Side-chain changes in a minibinder against a pyridoxamine 5'-phosphate oxidase family protein

Target, a pyridoxamine 5'-phosphate oxidase family protein from Chloroflexota: MIQLTDEMREALANALTDRLPVILAYVGPGGQPSISFRGTAQVYSDDQIAIWARNPEGGLGHALAVNPRIALLYRNPEKRLGWQFHGRARIVDDEAVRRTVYDNSPEPERGADPERKGKAMIVDVDRVIARGQTLMER

Starting minibinder, 71 residues: SESFKFSSGGVEAKITINDDGTVSLKFTIKGREFTMLMDKEEFLEALKNNPDALEALVDGAKAFYNKAFKQ

This is the structural model for those sequences.
């Protein structure tokens, strides 16, 4: 059972401001593991994380259509916090979902997309790992 | 292409700036190699905006690698 915690919600919400951006790993073209930083990771529901994807038609969007499996890593060494989230991601164009994710994204990221040309990326979380051990799983 | 090495947490990465707009992060962990790819513009922007960007990338790739190959 996945039940994302208030501690995870607070950590992800402050990640960009703390200069601890979340790391996304995904499966790129030809099965190539790919990595990027994400500044908008946020708890979306009890078992979902959302990200605002400013370039949804780029490499990430194409990759997720082929293989939706992703991993997210949050680290905060000062607070001794660390989680690896495993799940399946999709790009969502629903207006209500887009509004919620955009409005909950940090101001610098909203300012980088003032016309809201991006889309929401919703991750259905399947497993959370902390300190090398499974903390929760679907 | 240009390349350089960076080490963090006992793991060395060879970072290559490719001509096709990507960056390759090649790791050797316990005698096995694997490569993760990143968009070049995102990589350069991350270096400008995050003082620990290289360390974070190496730690992230290492964490993801360990799950894929059972550590």
């Amino acid at each position: 059972m996945i039940q994302l915690t208030d501690e995870m919600r607070e950590a992800l919400a402050n990640a960009l401001t703390d200069r601890l951006p979340v790391i996304l790993a995904y499966v790129g073209p030809g099965g190539q593991p790919s990595i990027s930083f994400r500044g908008t990771a946020q708890v979306y529901s009890d078992d979902q994380i959302a990200i605002w994807a400013r370039n949804p038609e780029g490499g990430l969007g194409h990759a997720l259509a082929v293989n939706p499996r992703i991993a997210l890593l949050y680290r905060n060494p000062e607070k001794r916090l660390g989680w690896q989230f495993h799940g399946r991601a999709r790009i969502v164009d629903d207006e209500a979902v887009r509004r919620t994710v955009y409005d909950n994204s940090p101001e610098p990221e909203r300012g980088a997309d003032p016309e809201r040309k991006g889309k929401a990326m919703i991750v259905d979380v399947d497993r959370v790992i902390a300190r090398g051990q499974t903390l929760m799983e679907r | 292409s240009e390349s350089f090495k960076f080490s963090s947490g006992g793991v060395e990465a060879k970072i290559t700036i490719n001509d096709d707009g990507t960056v390759s992060l090649k790791f050797t962990i316990k005698g096995r190699e694997f490569t993760m790819l990143m968009d070049k513009e995102e990589f350069l922007e991350a270096l400008k905006n995050n003082p620990d960007a290289l360390e974070a990338l190496v730690d992230g790739a290492k964490a993801f690698y360990n799950k894929a190959f059972k550590q």

The site lay mostly on the target's β-strands. Binder strand 4 ran alongside target Q32 to I35, pairing through backbone hydrogen bonds. Binder helices 1 and 2 met at target F37, and helix 2 continued past target R75 toward Q84 and H86. All structures and effects on binding described here were computed, not measured.

The first mutant carried L37F in strand 4. Binder L37 rested against target Q32, and its backbone hydrogen-bonded to those of target P33 and I35. Predicted affinity was far lower than for the starting design, and the binder could not be placed reliably. A rigid ring may have been hard to accommodate beside the paired strands. The change was dropped.

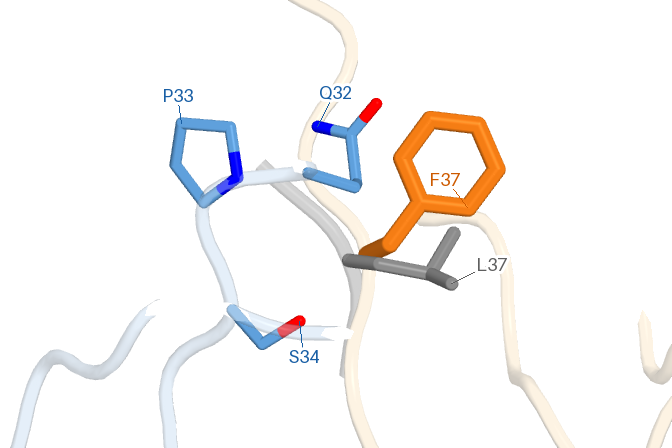
Binder change L37F, with the old side chain in gray, the new one in orange, and target Q32, P33 and S34 in blue. In every panel, a dashed line is a polar contact in that particular model; some don't hold up in repeat predictions, and the text doesn't count them.

M38I altered the next residue, a methionine lying against target I35 and F37. This mutant underperformed in silico and gave no dependable binding mode. Isoleucine is also hydrophobic, so the likely problem was its shorter, β-branched shape. M38 stayed.

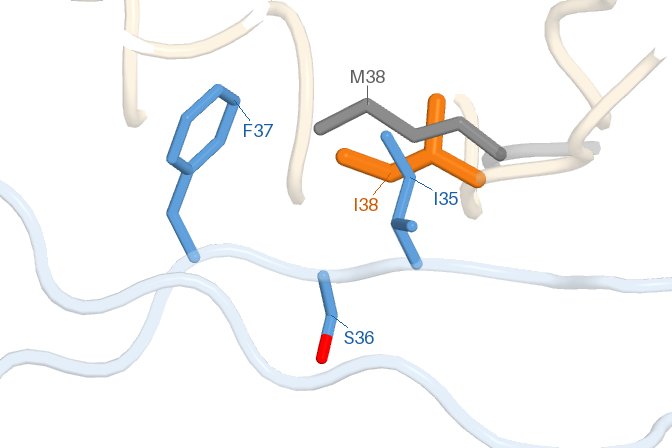
Binder change M38I beside target I35, S36 and F37.

A53Y enlarged a helix 2 alanine that touched target F37. Predicted binding was reduced, and the arrangement of the complex became uncertain. There was probably too little room for tyrosine next to the target's ring, and the starting design remained the current lead.

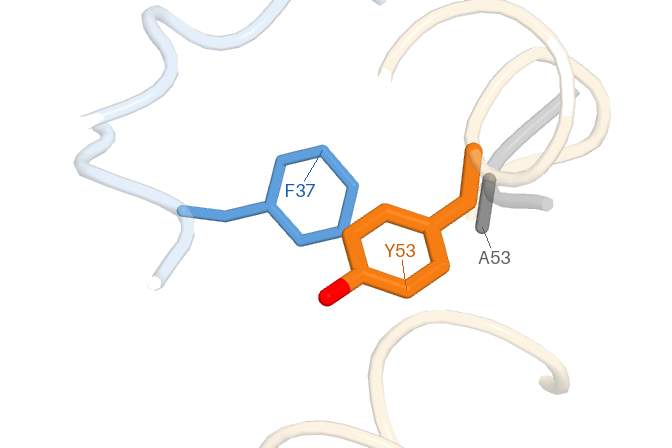
Binder change A53Y near target F37, with the mutant overlaid on the earlier design's pose.

S8Y replaced a strand 1 serine that had no consistent contact with the target. Predicted affinity was higher, and this mutant became the current lead. Y8 only grazed target R75, but contacts shifted elsewhere. Binder N49 gained a backbone hydrogen bond to target R19, binder A56 met target I23, and binder A63 met target Q84, while binder F64 left target I23, L73 and Q84. The benefit may have come indirectly, from a change in how the binder sat.

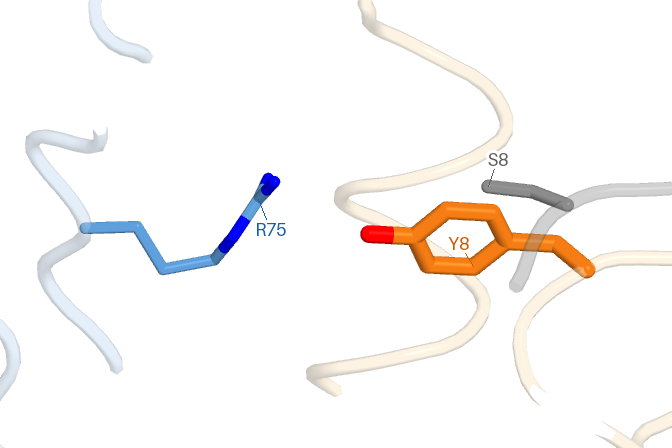
Binder change S8Y and target R75.

On the S8Y background, N50V changed a loop asparagine that leaned on target P21. The change was computed to be strongly unfavorable and was discarded. No trustworthy complex emerged to explain it, though the loop may need a backbone conformation that asparagine adopts more easily than valine.

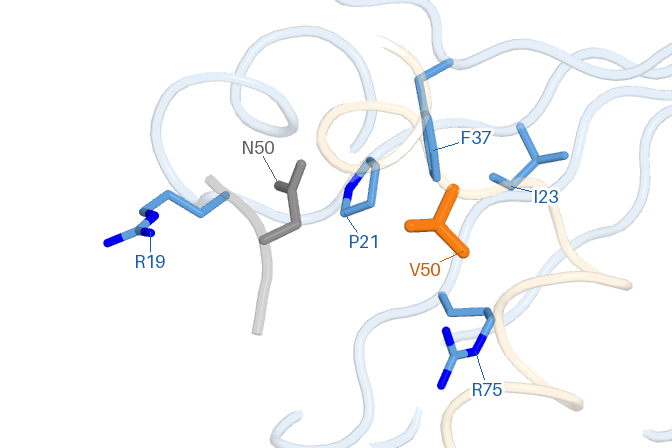
Binder change N50V, superimposed on the earlier design's pose, with target R19, P21, I23, F37 and R75.

A46Q lengthened a helix 1 alanine in contact with target F37. Predicted binding was greatly improved, and the change joined S8Y in the current lead. Q46 still lay against target F37. Elsewhere, binder N66 gained a hydrogen bond to target Q84, and binder N50 lost contact with target P21. Glutamine's methylene groups may have covered the ring more fully while its amide stayed solvated, although the distant hydrogen bond could also have contributed.

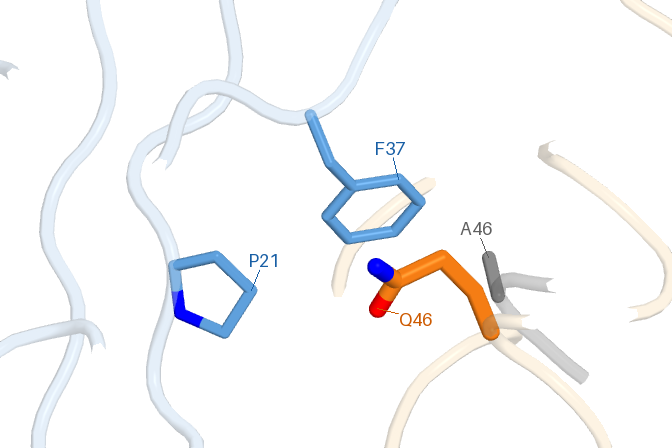
Binder change A46Q with target P21 and F37.

A56D put a negative charge on helix 2, where alanine now touched target F37 and R75. The mutant underperformed the current lead in silico and was set aside. D56 contacted target I23 and F37 and formed a salt bridge with target R75, while a bridge from binder D52 to that arginine disappeared. The cost of stripping water from a carboxylate beside hydrophobic residues probably outweighed anything gained by swapping partners.

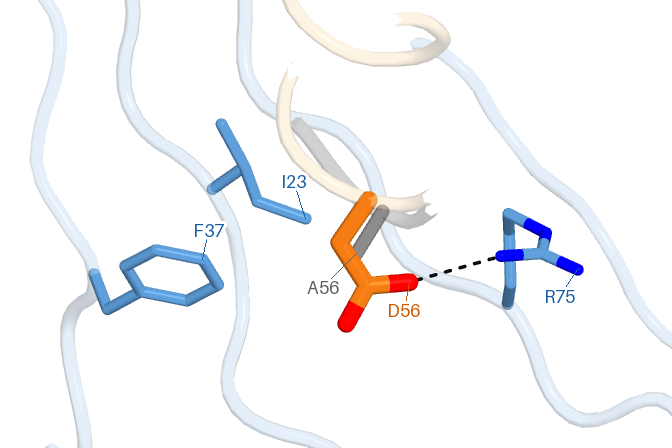
Binder change A56D among target I23, F37 and R75.

M36S shortened a strand 4 methionine that nestled among target A25, P33, S34 and I35. Predicted affinity was much lower, with no well-defined docking. A small polar serine presumably left this largely nonpolar patch unfilled. M36 was retained.

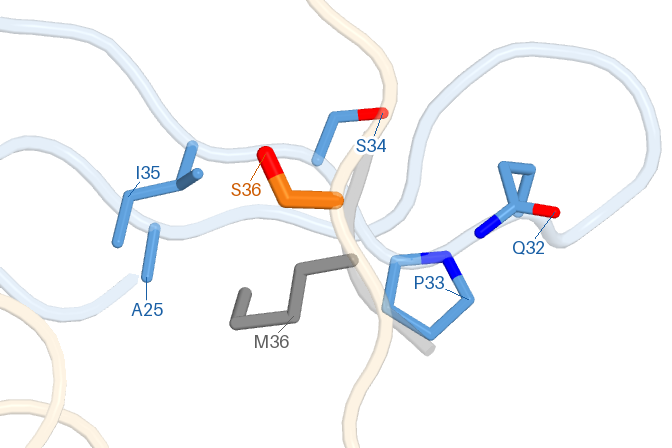
Binder change M36S, placed on the earlier design's pose, with target A25, Q32, P33, S34 and I35.

K67A trimmed a helix 2 lysine that touched target R69, I70 and H86, with its positive charge close to that of R69. The change was computed to be favorable, so the current lead now carried S8Y, A46Q and K67A. A67 kept only the contact with target H86. Binder F64 picked up target Y26, and binder M36 lost target S34. Relief of charge repulsion was the likely benefit, and it seemed to outweigh the lost packing.

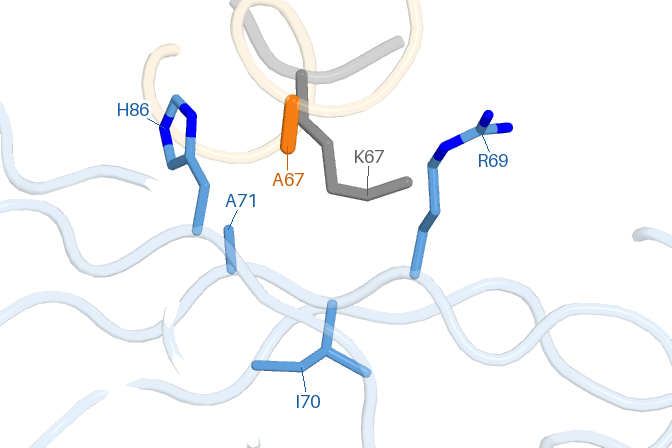
Binder change K67A facing target R69, I70, A71 and H86.

D52S replaced the loop aspartate that formed a salt bridge with target R75. Predicted binding was essentially unchanged, and the change was not adopted. S52 scarcely reached the arginine, but binder E55 formed a bridge to it instead, which may have compensated.

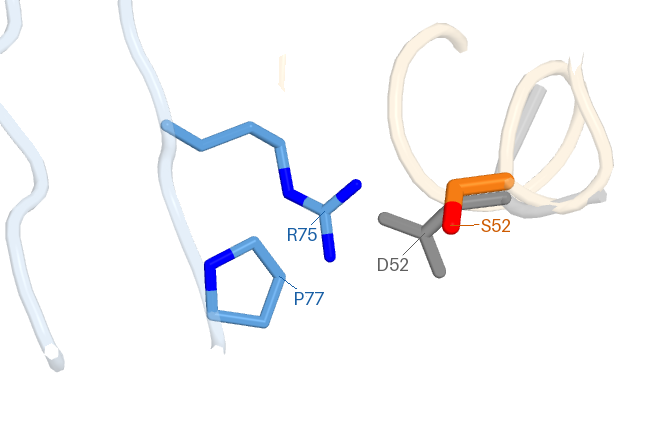
Binder change D52S near target R75 and P77.

D59I put a hydrophobic residue in place of a helix 2 aspartate that lay against target R75 and paired with its charge. Predicted binding was sharply reduced. I59 touched target L73 and R75 but could make no salt bridge. Binder D52 also lost its bridge to target R75, binder A56 its contact with that residue, and binder N66 its hydrogen bond to target Q84. D59, which was kept, seemed to support a wider network that added nonpolar contact could not replace.

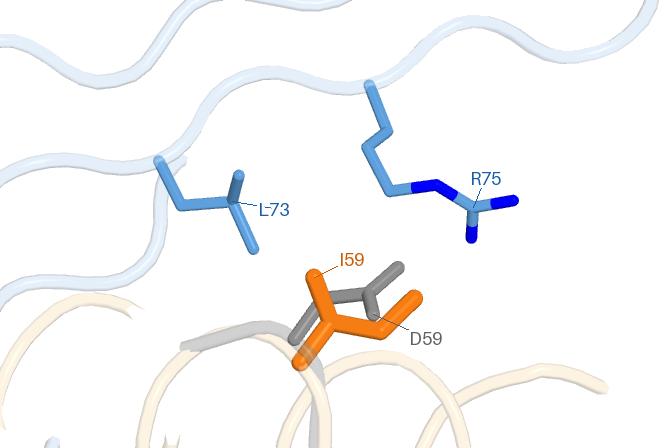
Binder change D59I beside target L73 and R75.

F64Y added a hydroxyl to the helix 2 ring that covered target A25, Y26, V27 and P33. The mutant performed about as well in silico as the current lead, which stayed in place. Y64 kept contact with target A25 and P33 only, suggesting that an aromatic ring against those residues was sufficient.

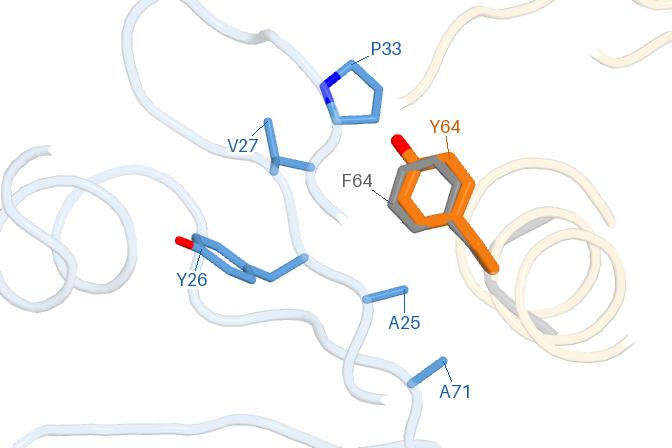
Binder change F64Y with target A25, Y26, V27, P33 and A71.

A56S changed the binder alanine next to target F37 and R75 to serine. The change was computed to be roughly neutral and was not carried forward. S56 touched target I23 and F37 and hydrogen-bonded to target R75. Being small and uncharged, serine was probably cheaper to bury than aspartate, and its hydrogen bond may have just repaid that cost.

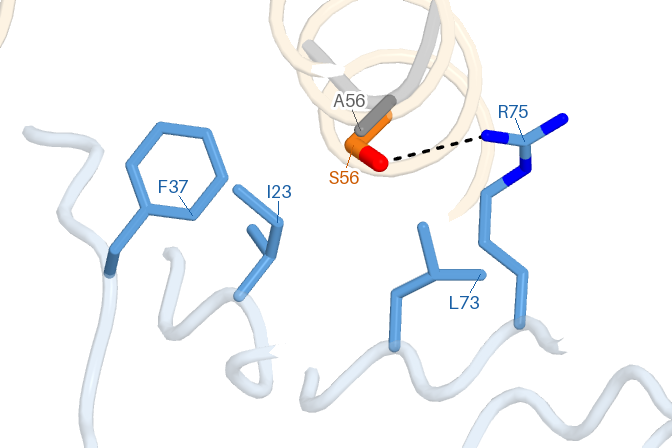
Binder change A56S among target I23, F37, L73 and R75.

L37M replaced the strand 4 leucine that touched target Q32 and paired with the backbone of target P33 and I35. Predicted affinity was about the same, so L37 stayed. M37 preserved those interactions and added a backbone hydrogen bond to target S34. A flexible aliphatic chain apparently suited the strand pairing in a way that phenylalanine had not.

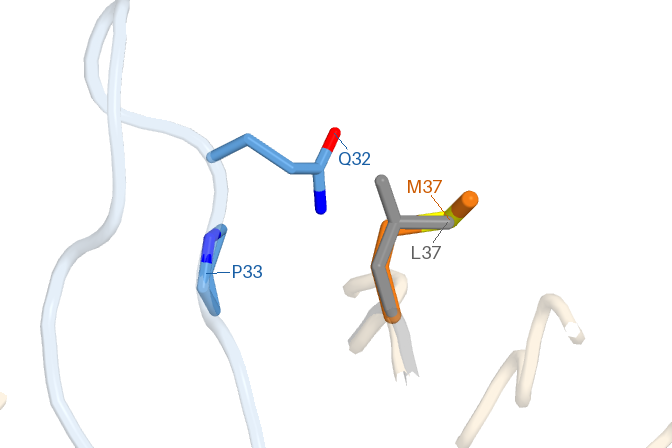
Binder change L37M beside target Q32 and P33.

A61V enlarged a helix 2 alanine that only brushed target I35. The mutant underperformed by a wide margin in silico and was dropped. V61 still hardly met target I35. Binder F64, however, moved from target Y26 and V27 to I23 and A71, and binder A63 traded its packing against target Q84 for a backbone hydrogen bond. The direct contacts did not explain the loss. Valine's bulk and weaker helix preference may have displaced helix 2.

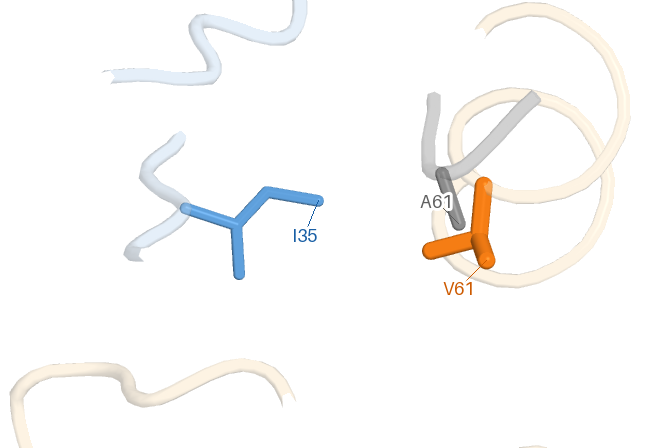
Binder change A61V and target I35.

A63E introduced a long acidic side chain where helix 2 rested on target Q84. Predicted affinity was far lower, and A63 was kept. E63 reached target L73 and made a backbone hydrogen bond to target Q84, but binder N66 lost its hydrogen bond to that glutamine and binder A56 parted from target R75. Glutamate was probably too large or too charged for this close, partly hydrophobic spot.

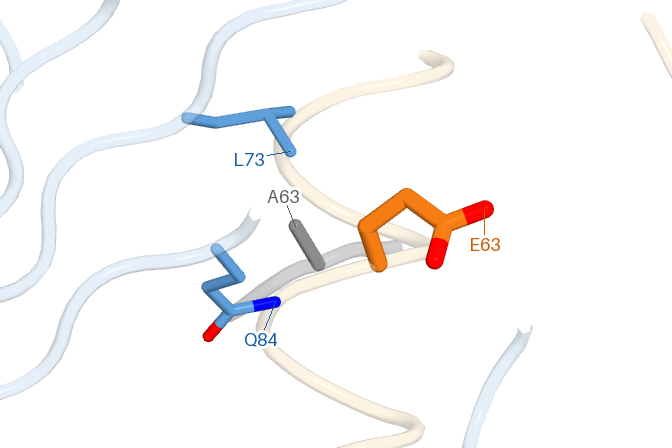
Binder change A63E with target L73 and Q84, the old binder overlaid on the new pose.

D52N swapped the loop aspartate bridging to target R75 for its neutral amide. Predicted binding was effectively unchanged, and the current lead stood. N52 made only glancing contact with target R75 and P77, and binder A56 lost its contact with target R75. No replacement bridge appeared, so this result and D52S together suggested that the charge at binder position 52 was dispensable.

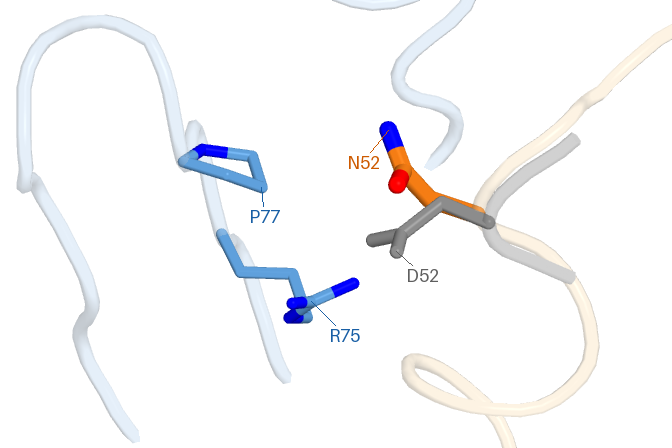
Binder change D52N near target R75 and P77.

The best design overall combined S8Y, A46Q and K67A. Its predicted affinity was far higher than that of the starting design, and its interface was modelled with confidence. In that model, binder E42 also lay against target S36 and F37 and hydrogen-bonded to the backbone of the latter.

Final minibinder: SESFKFSYGGVEAKITINDDGTVSLKFTIKGREFTMLMDKEEFLEQLKNNPDALEALVDGAKAFYNAAFKQ

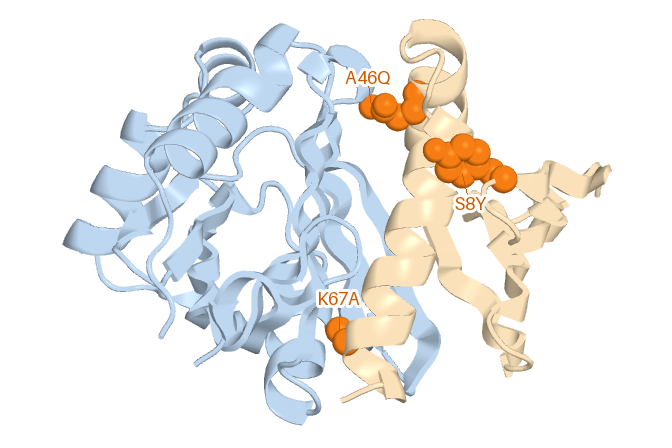
The whole final complex, with the target in pale blue, the binder in pale orange, and the side chains changed by S8Y, A46Q and K67A as orange spheres.

Overall, the predictions favored a binder that paired a strand with target Q32 to I35 and fitted closely around target I35 and F37. On that binder strand, they preferred methionine to serine at 36 and to isoleucine at 38, and accepted leucine or methionine at 37 but not phenylalanine. Around target F37, they favored glutamine at binder position 46, alanine at 53 and a small uncharged residue at 56. Tyrosine at binder position 8 and asparagine at 50 were also preferred, perhaps for indirect reasons.

Along helix 2, the predictions favored binder D59 opposite target R75, whereas the charge at binder position 52 was optional. They accepted phenylalanine or tyrosine at binder position 64, against target A25 and P33, and preferred alanine at binder positions 61, 63 and 67. The features to avoid for predicted binding were extra bulk at binder positions 53 and 61, a carboxylate at 56 or 63, and a positive charge facing target R69.